Scientist: The target is a bacterial Fe2OG dioxygenase domain-containing protein: MKYLKNFASKSHCNQILTYLRQHTSQTYNLDNTRPWFENNNIFYEKIEDPYIKNLVRNYIIKLSSAATLHFKEEIYPHYTDLVLWNKGKFMEGHVDDGQGSDDEIRKILKPRHVSSLIYLNDNFTGGETYVGKKIFKPQQGAALIFKSNALHGVTKVKEGVRGTIASWFTKDFDSLDI

The starting design is a 71-residue minibinder: MRVKVQGRNGEIEKDLNWALLNVLKWVFIDGPQKDEEIREELRDYLRDRFGDDFSEDLIESLRDFAEEYFR

Backbone model:
């Protein structure tokens, strides 16, 4: 796994986060009883602002390059999501590639080889991504890159709102239209 | 993309795929210019990828290519 401080500029993080806040409902799932992805995220393909879409695109490509160097494997963009985590949100220990899930879920998730995030802000408490036993304290613009079969999770957001770019990568992509 | 680069024993032609092109762009053009750890990762990656063709001349050749291509 690799943790890269100052991977994204604070200015770009703030602009992306502002767009994300304006285009998601922050009142949905306040009690953490519904799927956290509903109304708390924007899929990369659904970004309508061409300036913001280009910023996110460039960071997806930078993440693929950092993963390629670190893992010595040529890694291609697969799926990217901008996500807000309201107070009370957390994610239990899991893997991203569907190992241990039923066959239908495994088939969908199996192409995931590398998982990553960029912290868009750090003005919150809790909301710490962990991989195995290692906790990665939120720092605006920091990137975390790890294998999609690694056990990881997110500690509960105690105060404030956590924003991330979550991006997954595959080995087997034949063509790219990113 | 087919590119002429400097191998250990002279000029060779290699296919630079999307991943390698973007690695070169990040490391040589718009990324961390003075990060010794990232430069060592690049060297190790190129050594693994190019095998017997790897040399410091190859690295310089790829840098020169990237500086022209991403100008």
């Amino acid at each position: 796994m690799k943790y890269l401080k100052n991977f994204a500029s604070k200015s770009h993080c703030n602009q992306i986060l502002t767009y994300l806040r304006q285009h998601t409902s922050q009142t949905y799932n306040l009690d953490n009883t519904r799927p956290w992805f509903e109304n708390n995220n924007i899929f990369y393909e659904k970004i309508e602002d061409p300036y913001i879409k280009n910023l996110v695109r460039n960071y997806i490509i930078k993440l693929s390059s950092a993963a390629t160097l670190h893992f010595k494997e040529e890694i291609y963009p697969h799926y990217t999501d901008l996500v807000l985590w309201n107070k009370g949100k957390f994610m239990e220990g899991h893997v991203d590639d569907g190992q241990g899930s039923d066959d239908e879920i495994r088939k969908i998730l199996k192409p995931r080889h590398v998982s990553s995030l960029i912290y868009l802000n750090d003005n919150f408490t809790g909301g710490e991504t962990y991989v195995g036993k290692k906790i990665f304290k939120p720092q605006q613009g920091a990137a975390l890159i790890f294998k999609s079969n690694a056990l990881h999770g997110v500690t509960k957001v105690k105060e404030g709102v956590r924003g991330t770019i979550a991006s997954w990568f595959t080995k087997d992509f034949d063509s790219l239209d990113i | 993309m087919r590119v002429k680069v400097q191998g250990r024993n002279g000029e060779i032609e290699k296919d630079l795929n999307w991943a390698l092109l973007n690695v070169l762009k990040w490391v040589f053009i718009d990324g961390p210019q003075k990060d010794e750890e990232i430069r060592e990762e690049l060297r190790d990656y190129l050594r693994d990828r190019f095998g017997d063709d790897f040399s410091e001349d190859l690295i310089e050749s790829l840098r020169d290519f990237a500086e022209e291509y991403f100008r």

How does it sit?

Colleague: All structures and binding effects here are predicted by computation, not measured. The binder's first helix lays W18, A19, N22, V23 and W26 along the target's I61 to L69 helix and neighboring residues. Its second helix adds L42 and Y45 against target L69, while E37, E41, D44 and R49 meet target K2, H70, K72 and E74.

Scientist: The first trial is A19L+N22A+E37Q. Binder A19 touches target E74 and Y76, N22 touches I61 and hydrogen-bonds to S65 through backbone, and E37 forms a salt bridge with K2. What happens?

Colleague: It is predicted to bind far worse, with no reliable placement on the target. Leucine may crowd alanine's space, and glutamine lacks the charge for K2, but the replacements' effects can't be separated.

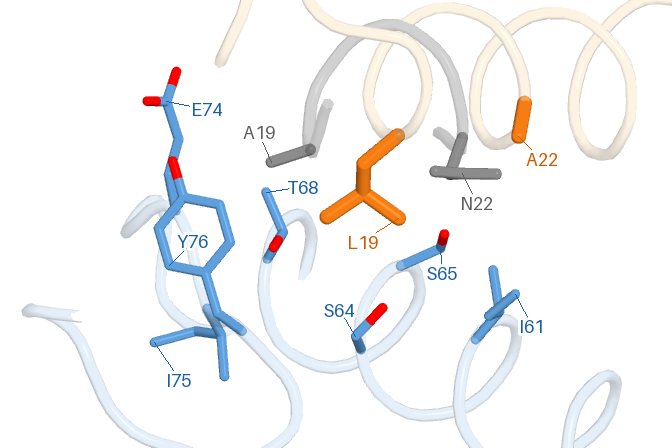
A19L+N22A overlaid on the baseline pose near target I61, S65, E74 and Y76, with old side chains gray, new ones orange and target residues blue. The close-ups each come from a single predicted structure, whose polar contacts are dashed; a bond that most other predictions lack is treated as absent in the text.

Scientist: What about W26E+D30N+I38E? W26 lies against target F7, K62, S65, A66 and L69, while D30 grazes K62 and I38 grazes L69.

Colleague: Binding is predicted to be much worse, and the pose is uncertain. Two hydrophobic side chains become acids, probably a poor match for the nonpolar surface around L69.

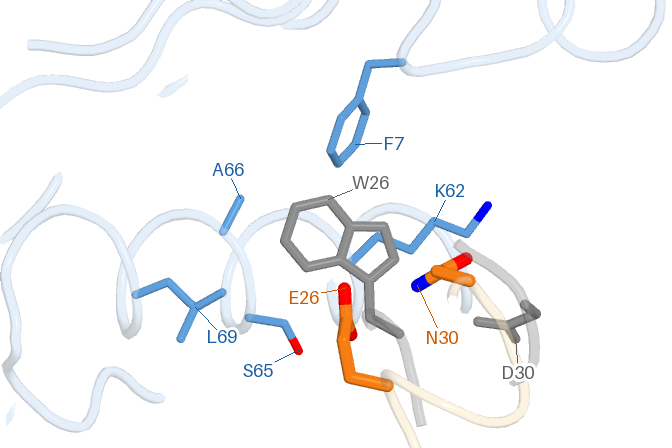
W26E+D30N overlaid on the baseline pose near target F7, K62 and L69.

Scientist: Take N22D+E41L+L42F. N22 meets target I61 and S65, E41 pairs with K2 and hydrogen-bonds to H70, and L42 rests against L69.

Colleague: This variant is predicted to bind far worse and finds no dependable position. Leucine can't supply E41's polar bonds, aspartate would put charge beside I61, and phenylalanine may be too bulky.

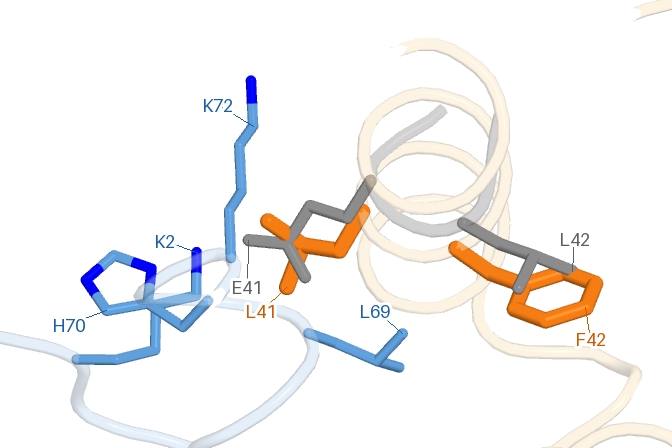
E41L+L42F with target K2, L69, H70 and K72.

Scientist: And E37P+Y45R+R49M? E37 pairs with target K2, and R49 with E74. Y45 touches T68, L69 and K72 and hydrogen-bonds to E74.

Colleague: Much worse binding is predicted, without a trustworthy pose. Neither original salt bridge can form and the aromatic ring is gone. Proline may also disturb the second helix.

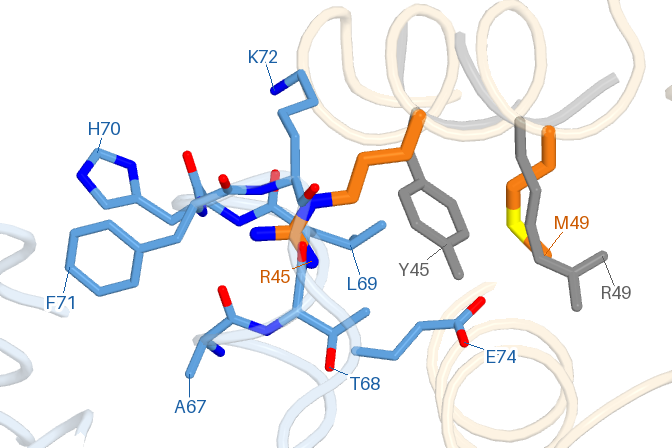
Y45R+R49M overlaid on the baseline pose near target T68, L69, K72 and E74.

Scientist: N22T+E41D+Y45T changes the residues facing target I61 and S65, K2 and H70, and the patch from T68 to E74. How does it fare?

Colleague: It is predicted to bind far worse, and its placement is unresolved. Aspartate keeps the charge but has less reach, and threonine probably can't span from L69 to E74 as tyrosine does.

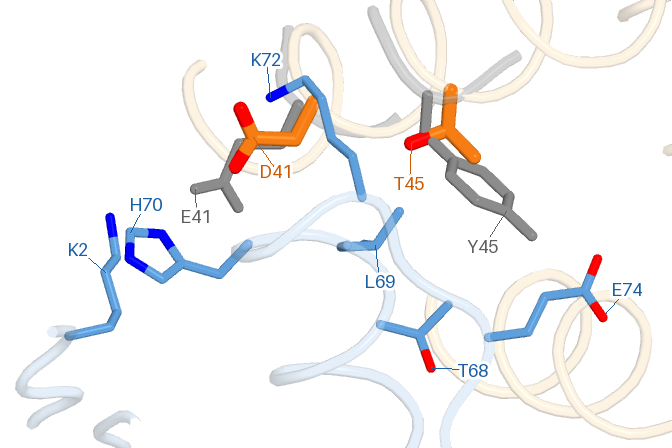
Y45T+E41D with target K2, L69, H70 and E74.

Scientist: In W26S+D44H+Y45L, W26 starts out by target F7 and L69, D44 against K72, and Y45 between L69 and E74. The result?

Colleague: The prediction is far worse binding, with no convincing pose. Both aromatics around L69 go at once, which plausibly leaves that patch poorly covered.

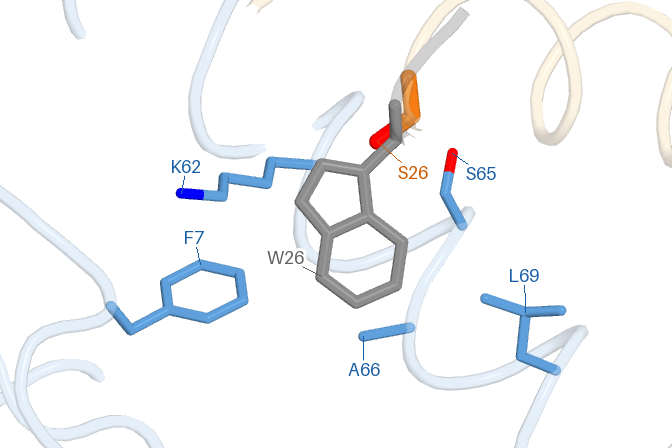
W26S with target F7, K62, S65, A66 and L69.

Scientist: Consider D15E+L20M+W26Y. D15 and L20 have no consistent target contact, while W26 covers F7, K62, S65, A66 and L69.

Colleague: This one is predicted to bind better and becomes the baseline, carrying all three replacements forward. Y26 keeps tryptophan's partners, suggesting that a smaller aromatic suffices, while E15 and M20 make no lasting contact. Binder Y45 now also leans on target E74, and R49 hydrogen-bonds to K72's backbone, though N17 loses its hydrogen bond to E74. No single replacement can take the credit.

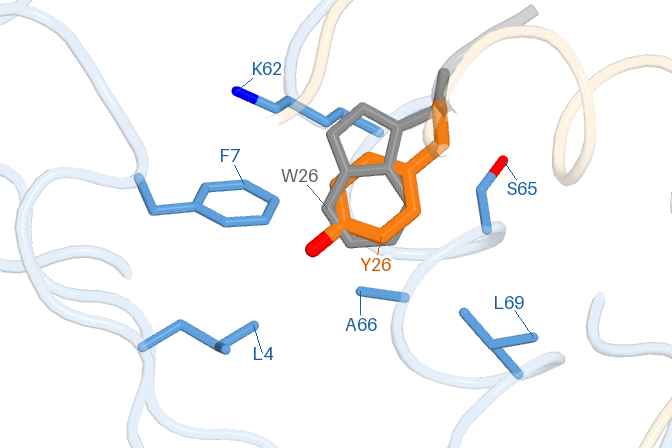
W26Y with target F7, K62, S65, A66 and L69.

Scientist: What of V23L+E41M+R49Q? V23 touches target S65, T68 and L69, E41 engages K2 and H70, and R49 engages K72 and E74.

Colleague: Against the new baseline, it is predicted to bind far worse. L23 loses T68, M41 trades its polar partners for L69, and Q49 only brushes E74. N17 regains its hydrogen bond, but Y26 and Y45 lose L69, and D44 loses K72. The larger leucine may push the helices away just as two salt bridges disappear.

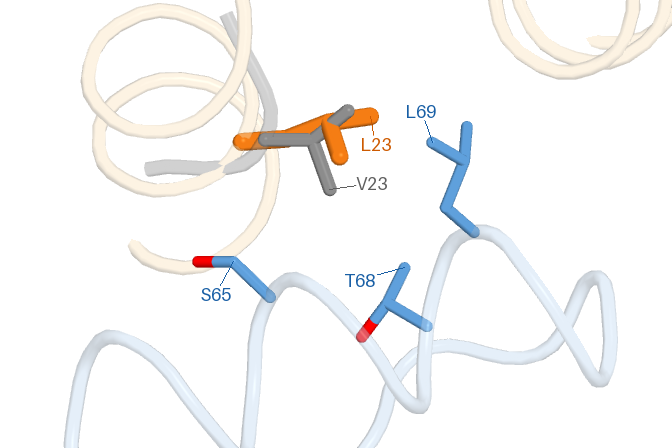
V23L with target S65, T68 and L69.

Scientist: How about E37R+I38A+R49M? E37 pairs with target K2, I38 grazes L69, and R49 holds K72 and E74.

Colleague: Predicted binding is much worse. R37 puts positive charge near K2, A38 still just grazes L69, and M49 makes no consistent contact. N17's bond to E74 returns, but E41's bond to H70 goes, as do D44's contact with K72 and Y45's close fit against E74. Lost charge complementarity is a likely cause.

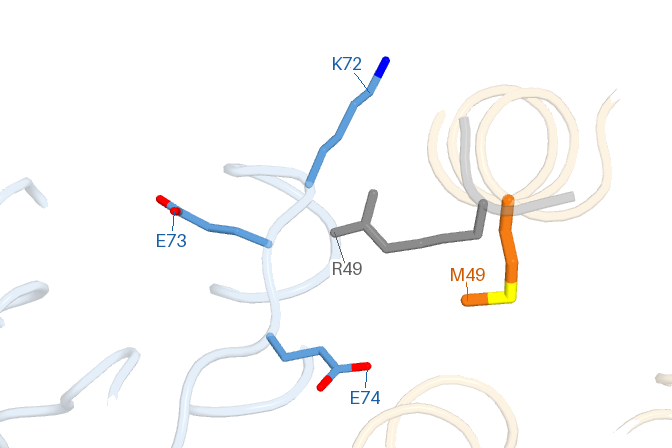
R49M with target K72, E73 and E74.

Scientist: Then A19L+Y26P+R49I? A19 sits against target E74 and Y76, Y26 by F7 and L69, and R49 by K72 and E74.

Colleague: It is predicted to bind far worse, with no credible pose. Proline removes the aromatic surface and may kink the first helix, while isoleucine can't pair with E74.

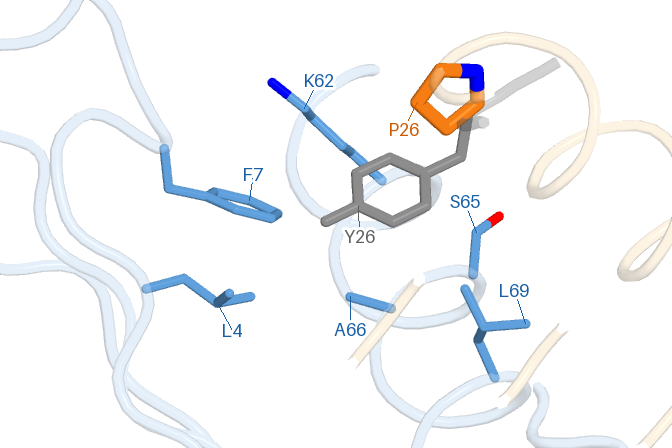
Y26P overlaid on the baseline pose near target F7, K62 and L69.

Scientist: With W18L+E37R+E41L, W18 begins against target I61, Y76, P77 and L176, both glutamates pair with K2, and E41 also bonds to H70. What follows?

Colleague: Far worse binding is predicted, and no position is reliable. K2 loses both acidic partners, and leucine probably covers less of tryptophan's hydrophobic patch.

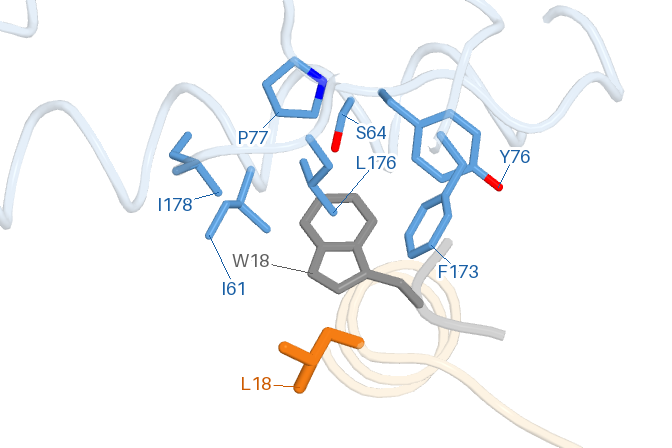
W18L overlaid on the baseline pose near target I61, Y76, P77 and L176.

Scientist: And N17Q+Y26S+D44P? N17 grazes target E74 and Y76, Y26 covers the patch by F7, and D44 touches K72, forming a salt bridge.

Colleague: The variant is predicted to bind much worse and can't be placed with confidence. Serine is likely too small for that patch, and proline removes a charge while possibly straining the second helix.

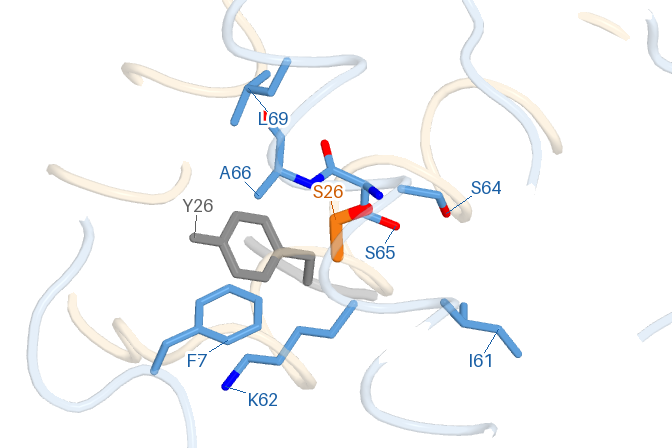
Y26S overlaid on the baseline pose near target F7, K62 and L69.

Scientist: What does Y26H+E41T+D44A do? Y26 touches target F7, K62, S65, A66 and L69, E41 meets K2 and H70, and D44 pairs with K72.

Colleague: It is predicted to bind far worse. H26 keeps only K62 and S65, T41 touches L69 instead of K2 and H70, and A44 scarcely reaches K72, though R49 sits more snugly against E74. Histidine's ring may be too small and polar, but the lost acids could matter as much.

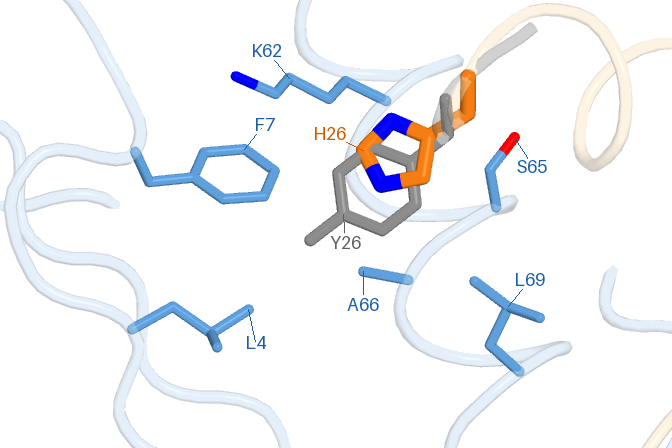
Y26H with target F7, K62, S65, A66 and L69.

Scientist: Now K14R+P32A+K34E. Binder K14 is in a strand, P32 and K34 are in a loop, and none consistently touches the target.

Colleague: Better binding is predicted, so the baseline takes on all three. The new residues make no lasting contact either, and the only addition is E41 nestling against target H70. The contacts don't readily explain the gain; the altered loop might help position the second helix.

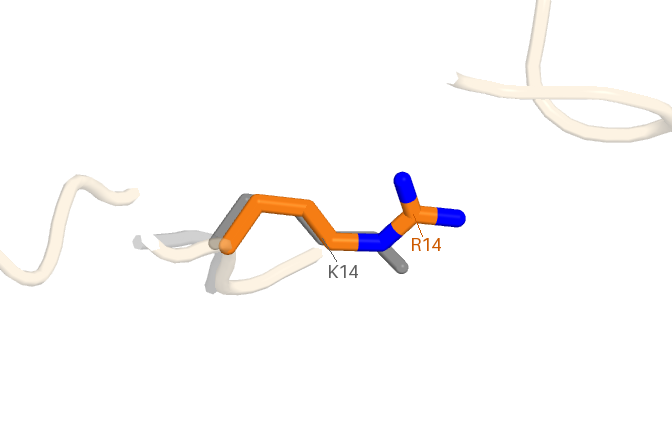
K14R, with no target residue close enough to be drawn.

Scientist: What about W18F+N22H+E41A? W18 touches target I61, Y76, P77 and L176, N22 meets I61 and S65, and E41 engages K2 and H70.

Colleague: It is predicted to bind worse than the baseline. F18 misses L176, H22 keeps asparagine's contacts, and A41 touches only L69. N17 bonds to E74 again, but L42 loses L69, D44 loses K72, and R49 loses its bond to K72's backbone. The smaller ring and missing acid may both contribute.

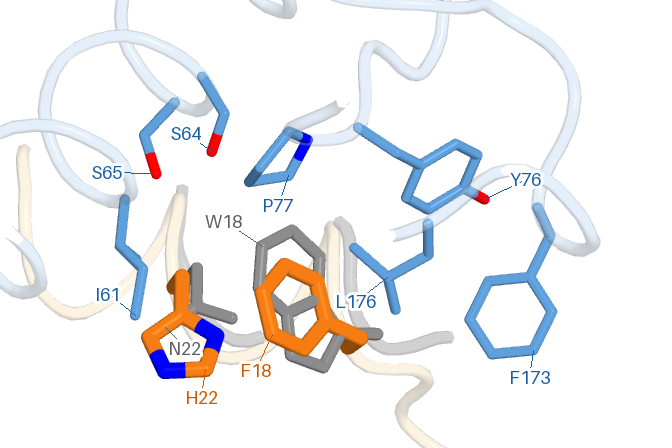
W18F+N22H with target I61, S65, Y76, P77 and L176.

Scientist: Which design comes out best overall?

Colleague: The one carrying K14R+D15E+L20M+W26Y+P32A+K34E. It is predicted to bind far better than the start, with a confidently modelled interface: MRVKVQGRNGEIERELNWAMLNVLKYVFIDGAQEDEEIREELRDYLRDRFGDDFSEDLIESLRDFAEEYFR

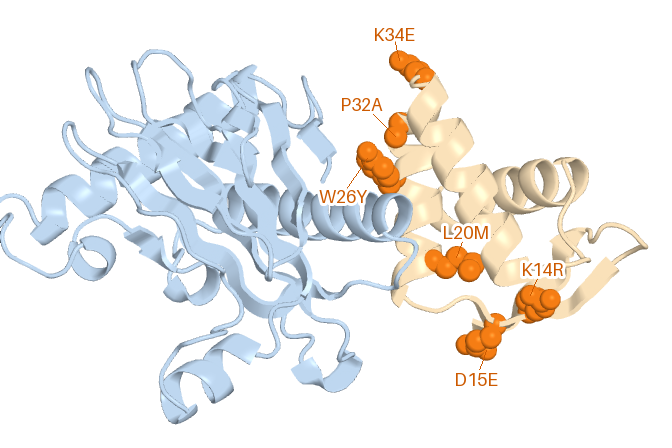
The final complex, with the target pale blue, the binder pale orange and side chains that differ from the start as orange spheres.

Scientist: So what does this target want from a binder?

Colleague: The predictions favor a hydrophobic center edged with matched charges. On the binder's first helix, that means tryptophan at 18 for target I61, Y76, P77 and L176, and tyrosine or tryptophan at 26 for F7, A66 and L69. Between them sit compact A19 and V23, with N22 against I61 and S65. On the second helix, L42 and Y45 cover target L69, and Y45's hydroxyl can reach E74. Around these, the predictions favor glutamates at 37 and 41 for target K2, aspartate at 44 beside K72, and arginine at 49 for E74.

They disfavor small or charged residues in place of the aromatics, prolines within the helices, and neutralizing or reversing the paired charges. Since every trial combines replacements, each individual preference remains an inference.